Student: The target is a TrkA family potassium uptake protein from Oscillospiraceae: MNILIVGCGKVGSYLARVLENLGHDISIVDKSASALDASDNVRLAGFGGLCVCGEPIDVDVLRSAGIESCDAVVAVTPNDNTNIMVAEVATKIFGVRNVTARIYDPARQEVFSDRMDIQTICPTTLTVDSLLNSMLKEEE

The starting minibinder is: NLDKIKDVFDKFFNRLVELKAKGGDRDDIFKALDALDKQLYKAYKGGDEALDEFEKAFEEFNKKQ

Tutor: Every structure here, and every gain, loss or tie, is computed rather than measured.

Student: Would I regret ordering a binder with D to M at position 10, R to Y at 26 and Y to R at 41?

Tutor: Probably; predicted binding gets worse. M10 trades a hydrogen bond to target N81 for packing against N81 and M85. Y26 replaces a salt bridge to target D114 with a hydrogen bond, while R41 bonds to the backbone of target K92. The lost polar pairings may outweigh these gains.

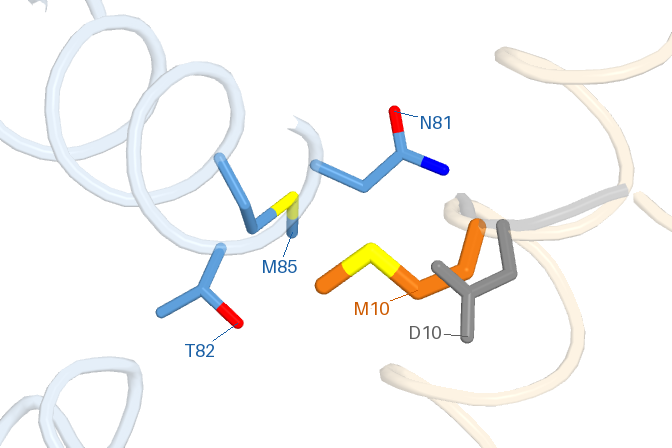
D to M at position 10, old side chain gray and new orange, with target N81, T82 and M85 in blue. Throughout, dashed lines are the polar contacts of just the one model drawn; the description keeps to bonds found in a majority of the models.

Student: Do F to L at position 13, D to E at 37 and L to A at 40 bring stronger binding than the reference, our best design so far?

Tutor: No, modelled binding weakens. L13 adds target N81 and M85, but E37 loses the salt bridge to target K92, and little A40 no longer reaches target E88. No single swap can take the blame.

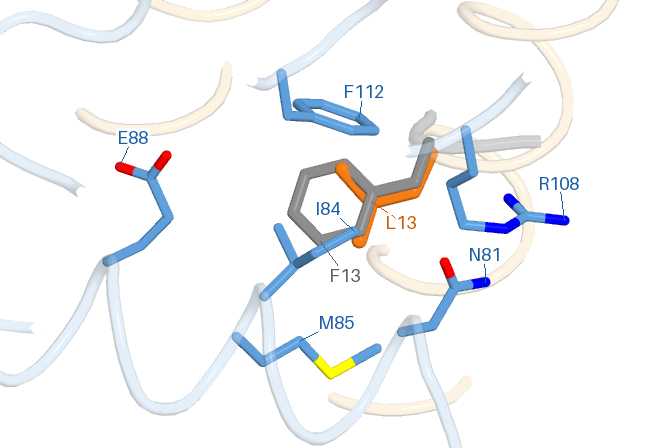
F to L at position 13, with target N81, I84, M85 and F112.

Student: If built, would the variant with Y to T at position 44 beat the reference?

Tutor: Probably not; it's predicted to fall short. Tyrosine hydrogen-bonds to the backbone of target I57 and lies against V59, V89 and I93. Threonine keeps only I93, apparently too short to span this hydrophobic patch.

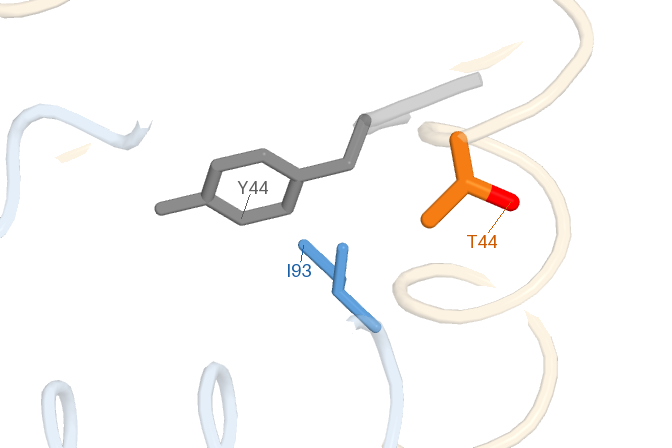
Y to T at position 44, with target I93.

Student: L to Y at position 2 would impair recognition of the target. True?

Tutor: Not true; predicted recognition stays about steady. Tyrosine loses target E55 but still rests on I57 and D58, which may suffice. The reference keeps leucine.

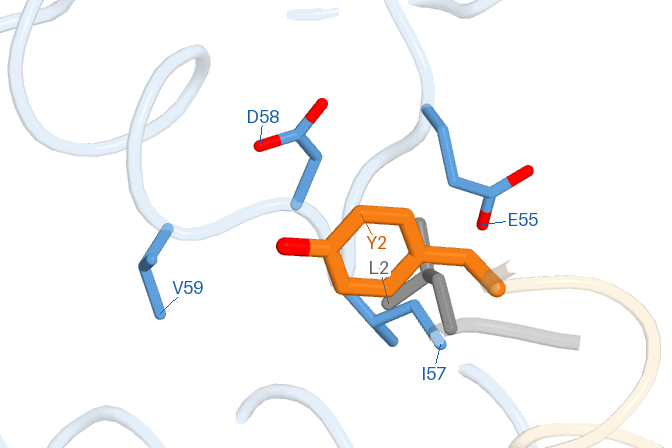
L to Y at position 2, with target E55, I57 and D58.

Student: Is V to D at position 17 deleterious to binding?

Tutor: Yes, deleterious in the prediction. Valine nestles against target A107, R108 and V111. Aspartate exchanges that for a salt bridge to R108, and binder D10 and N14 lose their hydrogen bonds to target N81. A charge seems a poor substitute for nonpolar packing here.

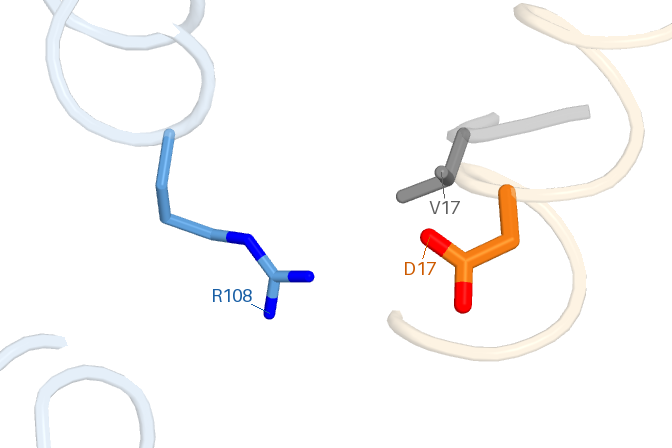
V to D at position 17, with target R108.

Student: Is binding better after L to R at position 2, D to N at 10 and L to V at 33, or not?

Tutor: It's predicted to be worse. R2 forms a salt bridge with target D58 but leaves E55 and I57. N10 keeps the bond to target N81, and V33 touches target R115 instead of F112. Lost hydrophobic contact may be the cost.

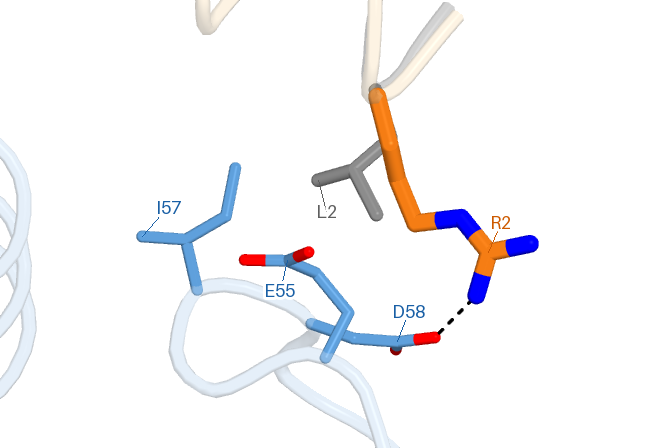
L to R at position 2, with target E55, I57 and D58.

Student: Would I regret ordering K to E at position 6, L to F at 16 and L to R at 40?

Tutor: Probably; computed binding gets far worse, with no reliable placement of the binder. In the reference, K6 pairs with target E55, L16 grazes target V111 and L40 leans on target E88. Glutamate could repel E55, but that's only an inference.

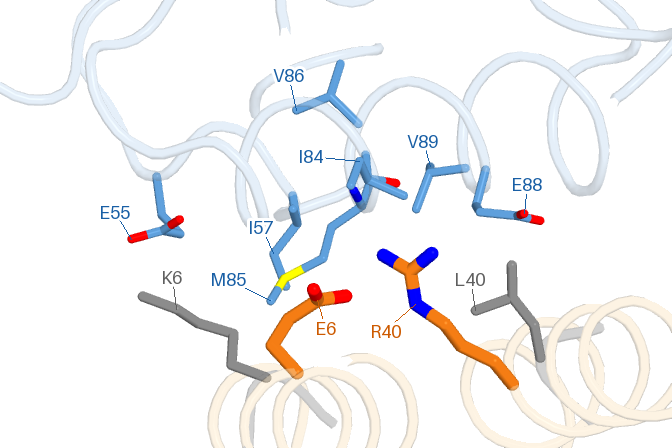
L to R at position 40 and K to E at 6, overlaid on the reference pose, with target E55, I57, M85 and E88.

Student: Does K to G at position 6 strengthen binding?

Tutor: No, predicted binding weakens sharply, and the complex becomes uncertain. Glycine has no side chain to reach target E55 or I57, and its flexibility may loosen the binder's first helix.

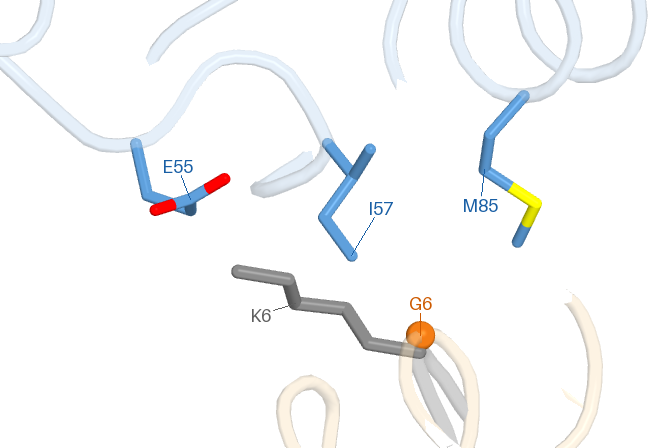
K to G at position 6, with target E55, I57 and M85.

Student: Would a variant built with F to L at position 13, V to L at 17 and Y to M at 44 beat the reference?

Tutor: Probably not; it's expected to fall short. L13 adds target N81, but L17 loses target A107. M44 keeps only target I93, as threonine did, so the missing tyrosine is a plausible suspect.

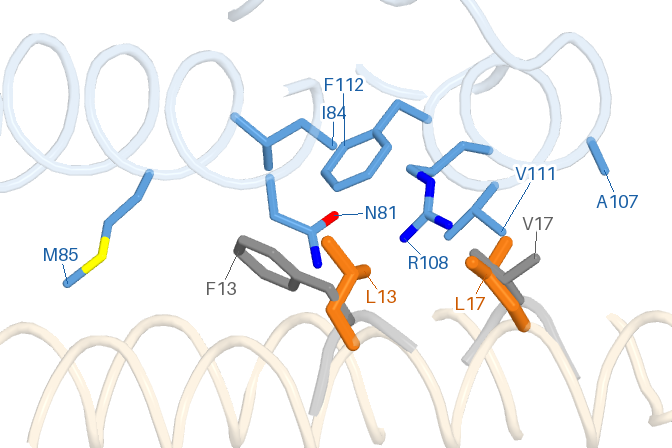
F to L at position 13 and V to L at 17, with target N81, I84, A107, V111 and F112.

Student: N to Y at position 14, V to E at 17 and D to E at 37 would impair recognition. True?

Tutor: True, severely, in the prediction, and no dependable structure shows the new contacts. Removing N14's hydrogen bonds to target N81 and R108 could contribute, as could another acid at binder position 17.

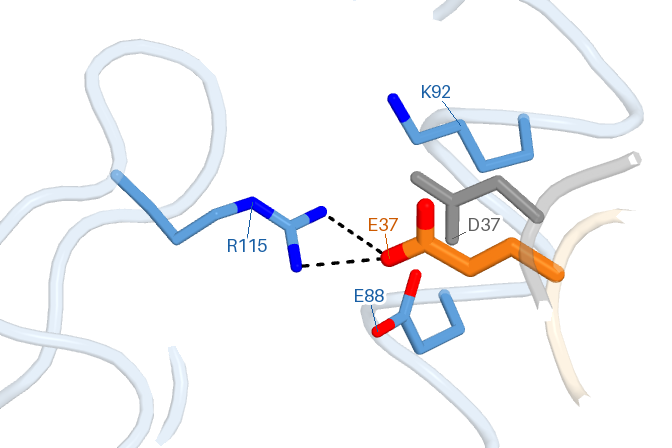
D to E at position 37, with target E88, K92 and R115.

Student: Is F to P at position 13 deleterious?

Tutor: Yes, it's computed to be highly deleterious, leaving the binding mode unresolved. Phenylalanine sits against target I84 and F112. Proline lacks the backbone hydrogen that helices use, so it probably distorts the first helix.

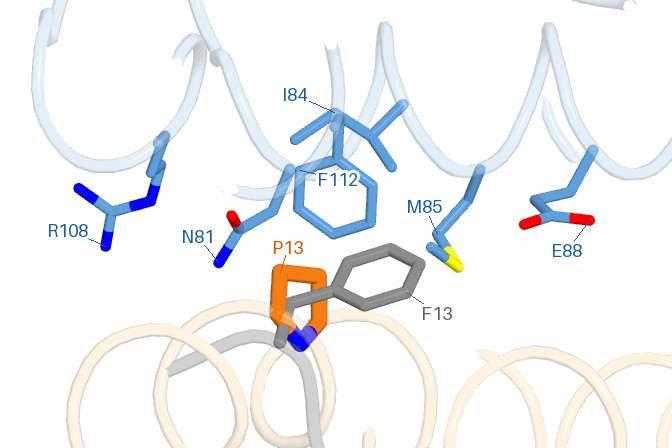
F to P at position 13, with target I84 and F112.

Student: Is binding better after F to L at position 13 alone?

Tutor: Yes, predicted binding is far better, and this becomes the reference. Leucine keeps target I84 and F112 and adds N81, while binder K6 gains target T82 and Y41 settles against target K92. A smaller hydrophobic side chain may let the helices seat better. The earlier variants containing it presumably suffered from their other swaps.

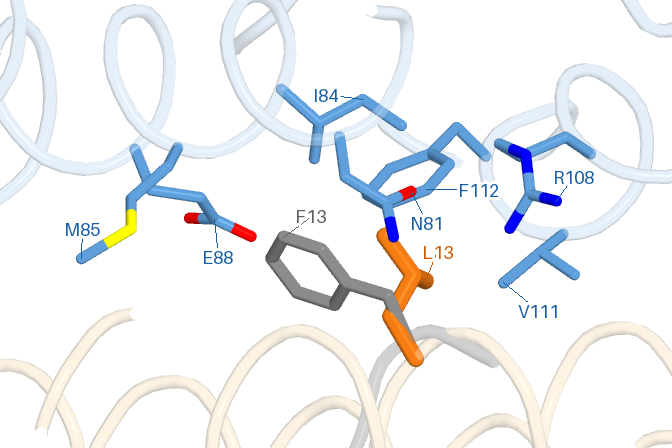
F to L at position 13, with target N81, I84 and F112.

Student: Would I regret ordering F to A at position 9, D to H at 10 and L to A at 33?

Tutor: Probably; modelled binding gets far worse, with no trustworthy arrangement to inspect. F9 covers target I84 and M85, D10 bonds to target N81, and L33 covers target V111 and F112. Two alanines likely strip away too much hydrophobic surface.

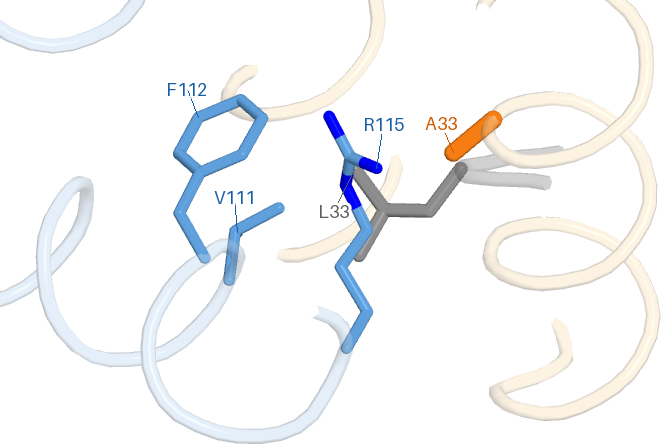
L to A at position 33, with target V111, F112 and R115.

Student: Does L to Y at position 33 bring about stronger binding?

Tutor: No, predicted binding weakens greatly. Tyrosine keeps target F112, adds R115 and hydrogen-bonds to E88, but loses V111. The contacts alone don't explain so large a drop; perhaps the bulky polar ring fits poorly.

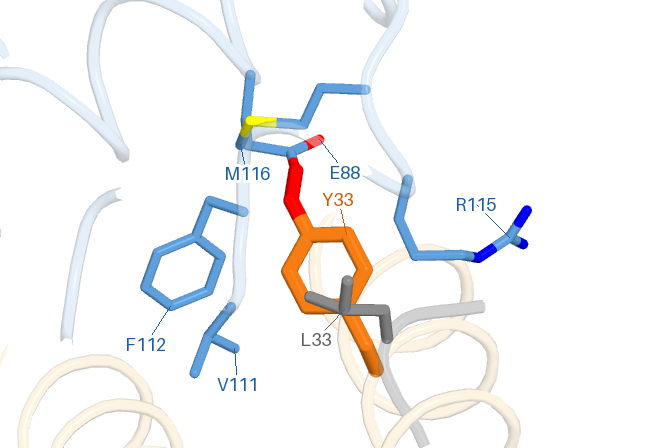
L to Y at position 33, with target E88, V111, F112 and R115.

Student: If built, would L to V at position 40, Y to W at 44 and K to E at 45 beat the reference?

Tutor: Probably not; it's predicted to fall far short. V40 still touches target E88, and E45 has no lasting contact where lysine only brushed target I93. W44 retains much of the hydrophobic patch but loses target M85 and the bond to I57's backbone, suggesting tyrosine's hydroxyl matters.

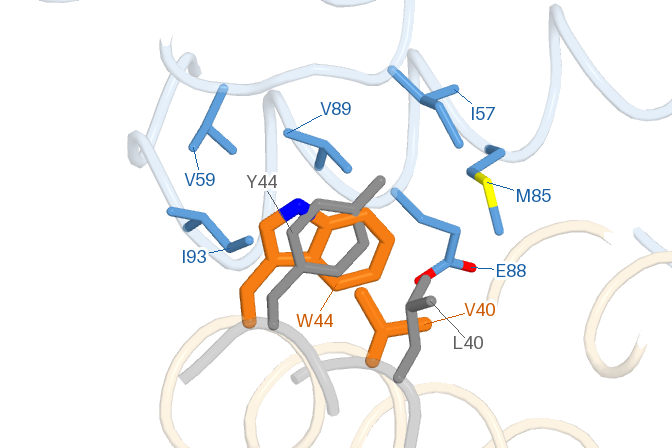
Y to W at position 44 and L to V at 40, with target I57, V59, E88, V89 and I93.

Student: L to M at position 2, D to T at 10 and L to M at 40 would impair recognition. True?

Tutor: True, computed recognition suffers. M2 keeps leucine's contacts and M40 spreads over target M85, E88 and V89, but T10 touches target N81 without aspartate's hydrogen bond. That loss may contribute.

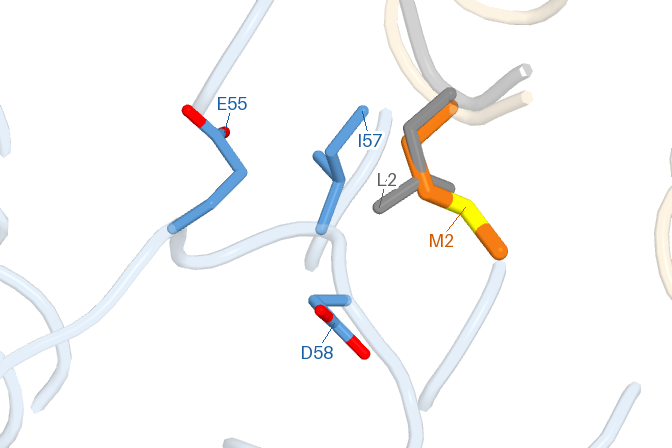
L to M at position 2, with target E55, I57 and D58.

Student: Is K to R at position 6 deleterious?

Tutor: Yes, as modelled. In this reference, lysine lies along target I57, T82 and M85. Arginine gains a salt bridge to target E55 and a hydrogen bond to T82 but loses M85. These contacts don't clearly explain the decline.

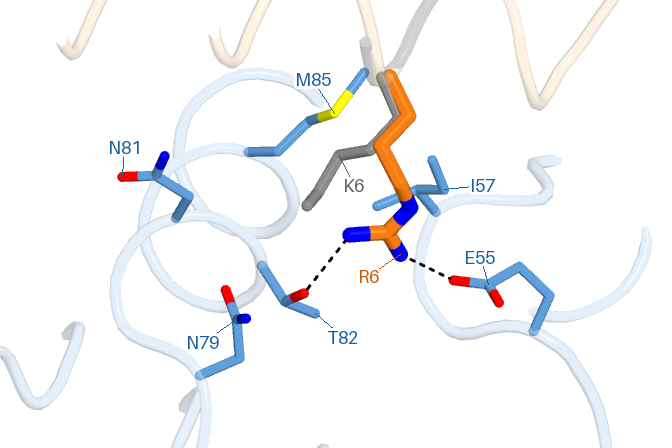
K to R at position 6, with target E55, I57, T82 and M85.

Student: Is binding better after Y to V at position 41, or not?

Tutor: Better, the prediction says, so valine joins the reference. Tyrosine touches target K92 and I93, valine only K92. Why less contact helps isn't evident.

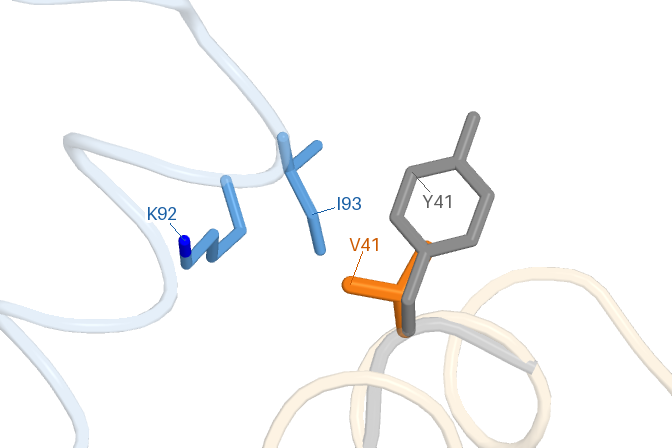
Y to V at position 41, with target K92 and I93.

Student: Would I regret ordering K to R at position 6, F to N at 30 and D to E at 37?

Tutor: No, predicted binding improves, and all three are kept. R6 bonds to target E55 and T82, this time retaining M85. N30 hydrogen-bonds to target D114, where phenylalanine made no stable contact, and E37 forms salt bridges with target K92 and R115, rather than R115 alone. Binder R26 also gains bonds to target E110 and V111. Since R6 alone hurt, the benefit presumably depends on its companions.

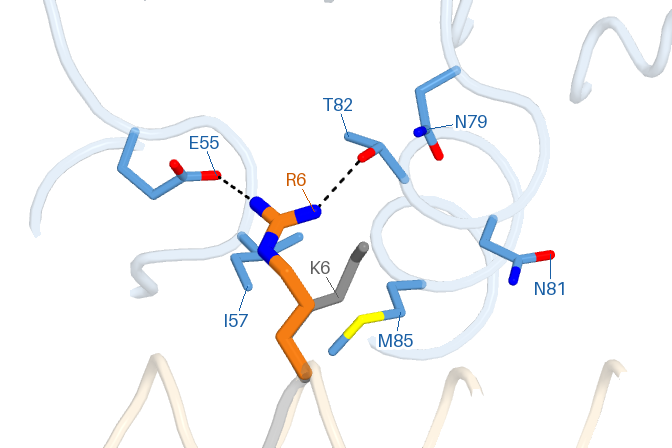
K to R at position 6, with target E55, I57, T82 and M85.

Student: Which design is best overall?

Tutor: That one, predicted to bind far better than the start, with R6, L13, N30, E37 and V41: NLDKIRDVFDKFLNRLVELKAKGGDRDDINKALDALEKQLVKAYKGGDEALDEFEKAFEEFNKKQ

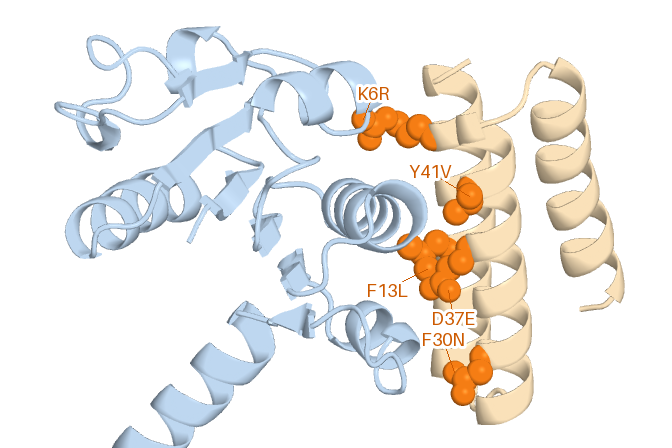
The final complex, target pale blue and binder pale orange, with side chains changed from the start as orange spheres.

Student: So what does this target want from a binder?

Tutor: The predictions favor well-sized hydrophobic side chains: F9 and L13 over target I84, M85 and F112, V17 and L33 around target V111, and compact V41 by target K92. Y44 both covers target V59, V89 and I93 and bonds to I57's backbone.

Around these, they favor hydrogen bonds from D10 and N14 to target N81, a long positive side chain at binder position 6 near target E55, and, in combination, R26, N30 and E37 facing target E110, D114, K92 and R115.

They argue against glycine at binder position 6, proline at 13, an acid at 17, tyrosine at 33 and replacing Y44. A new polar bond is no assurance of improvement when it costs hydrophobic packing.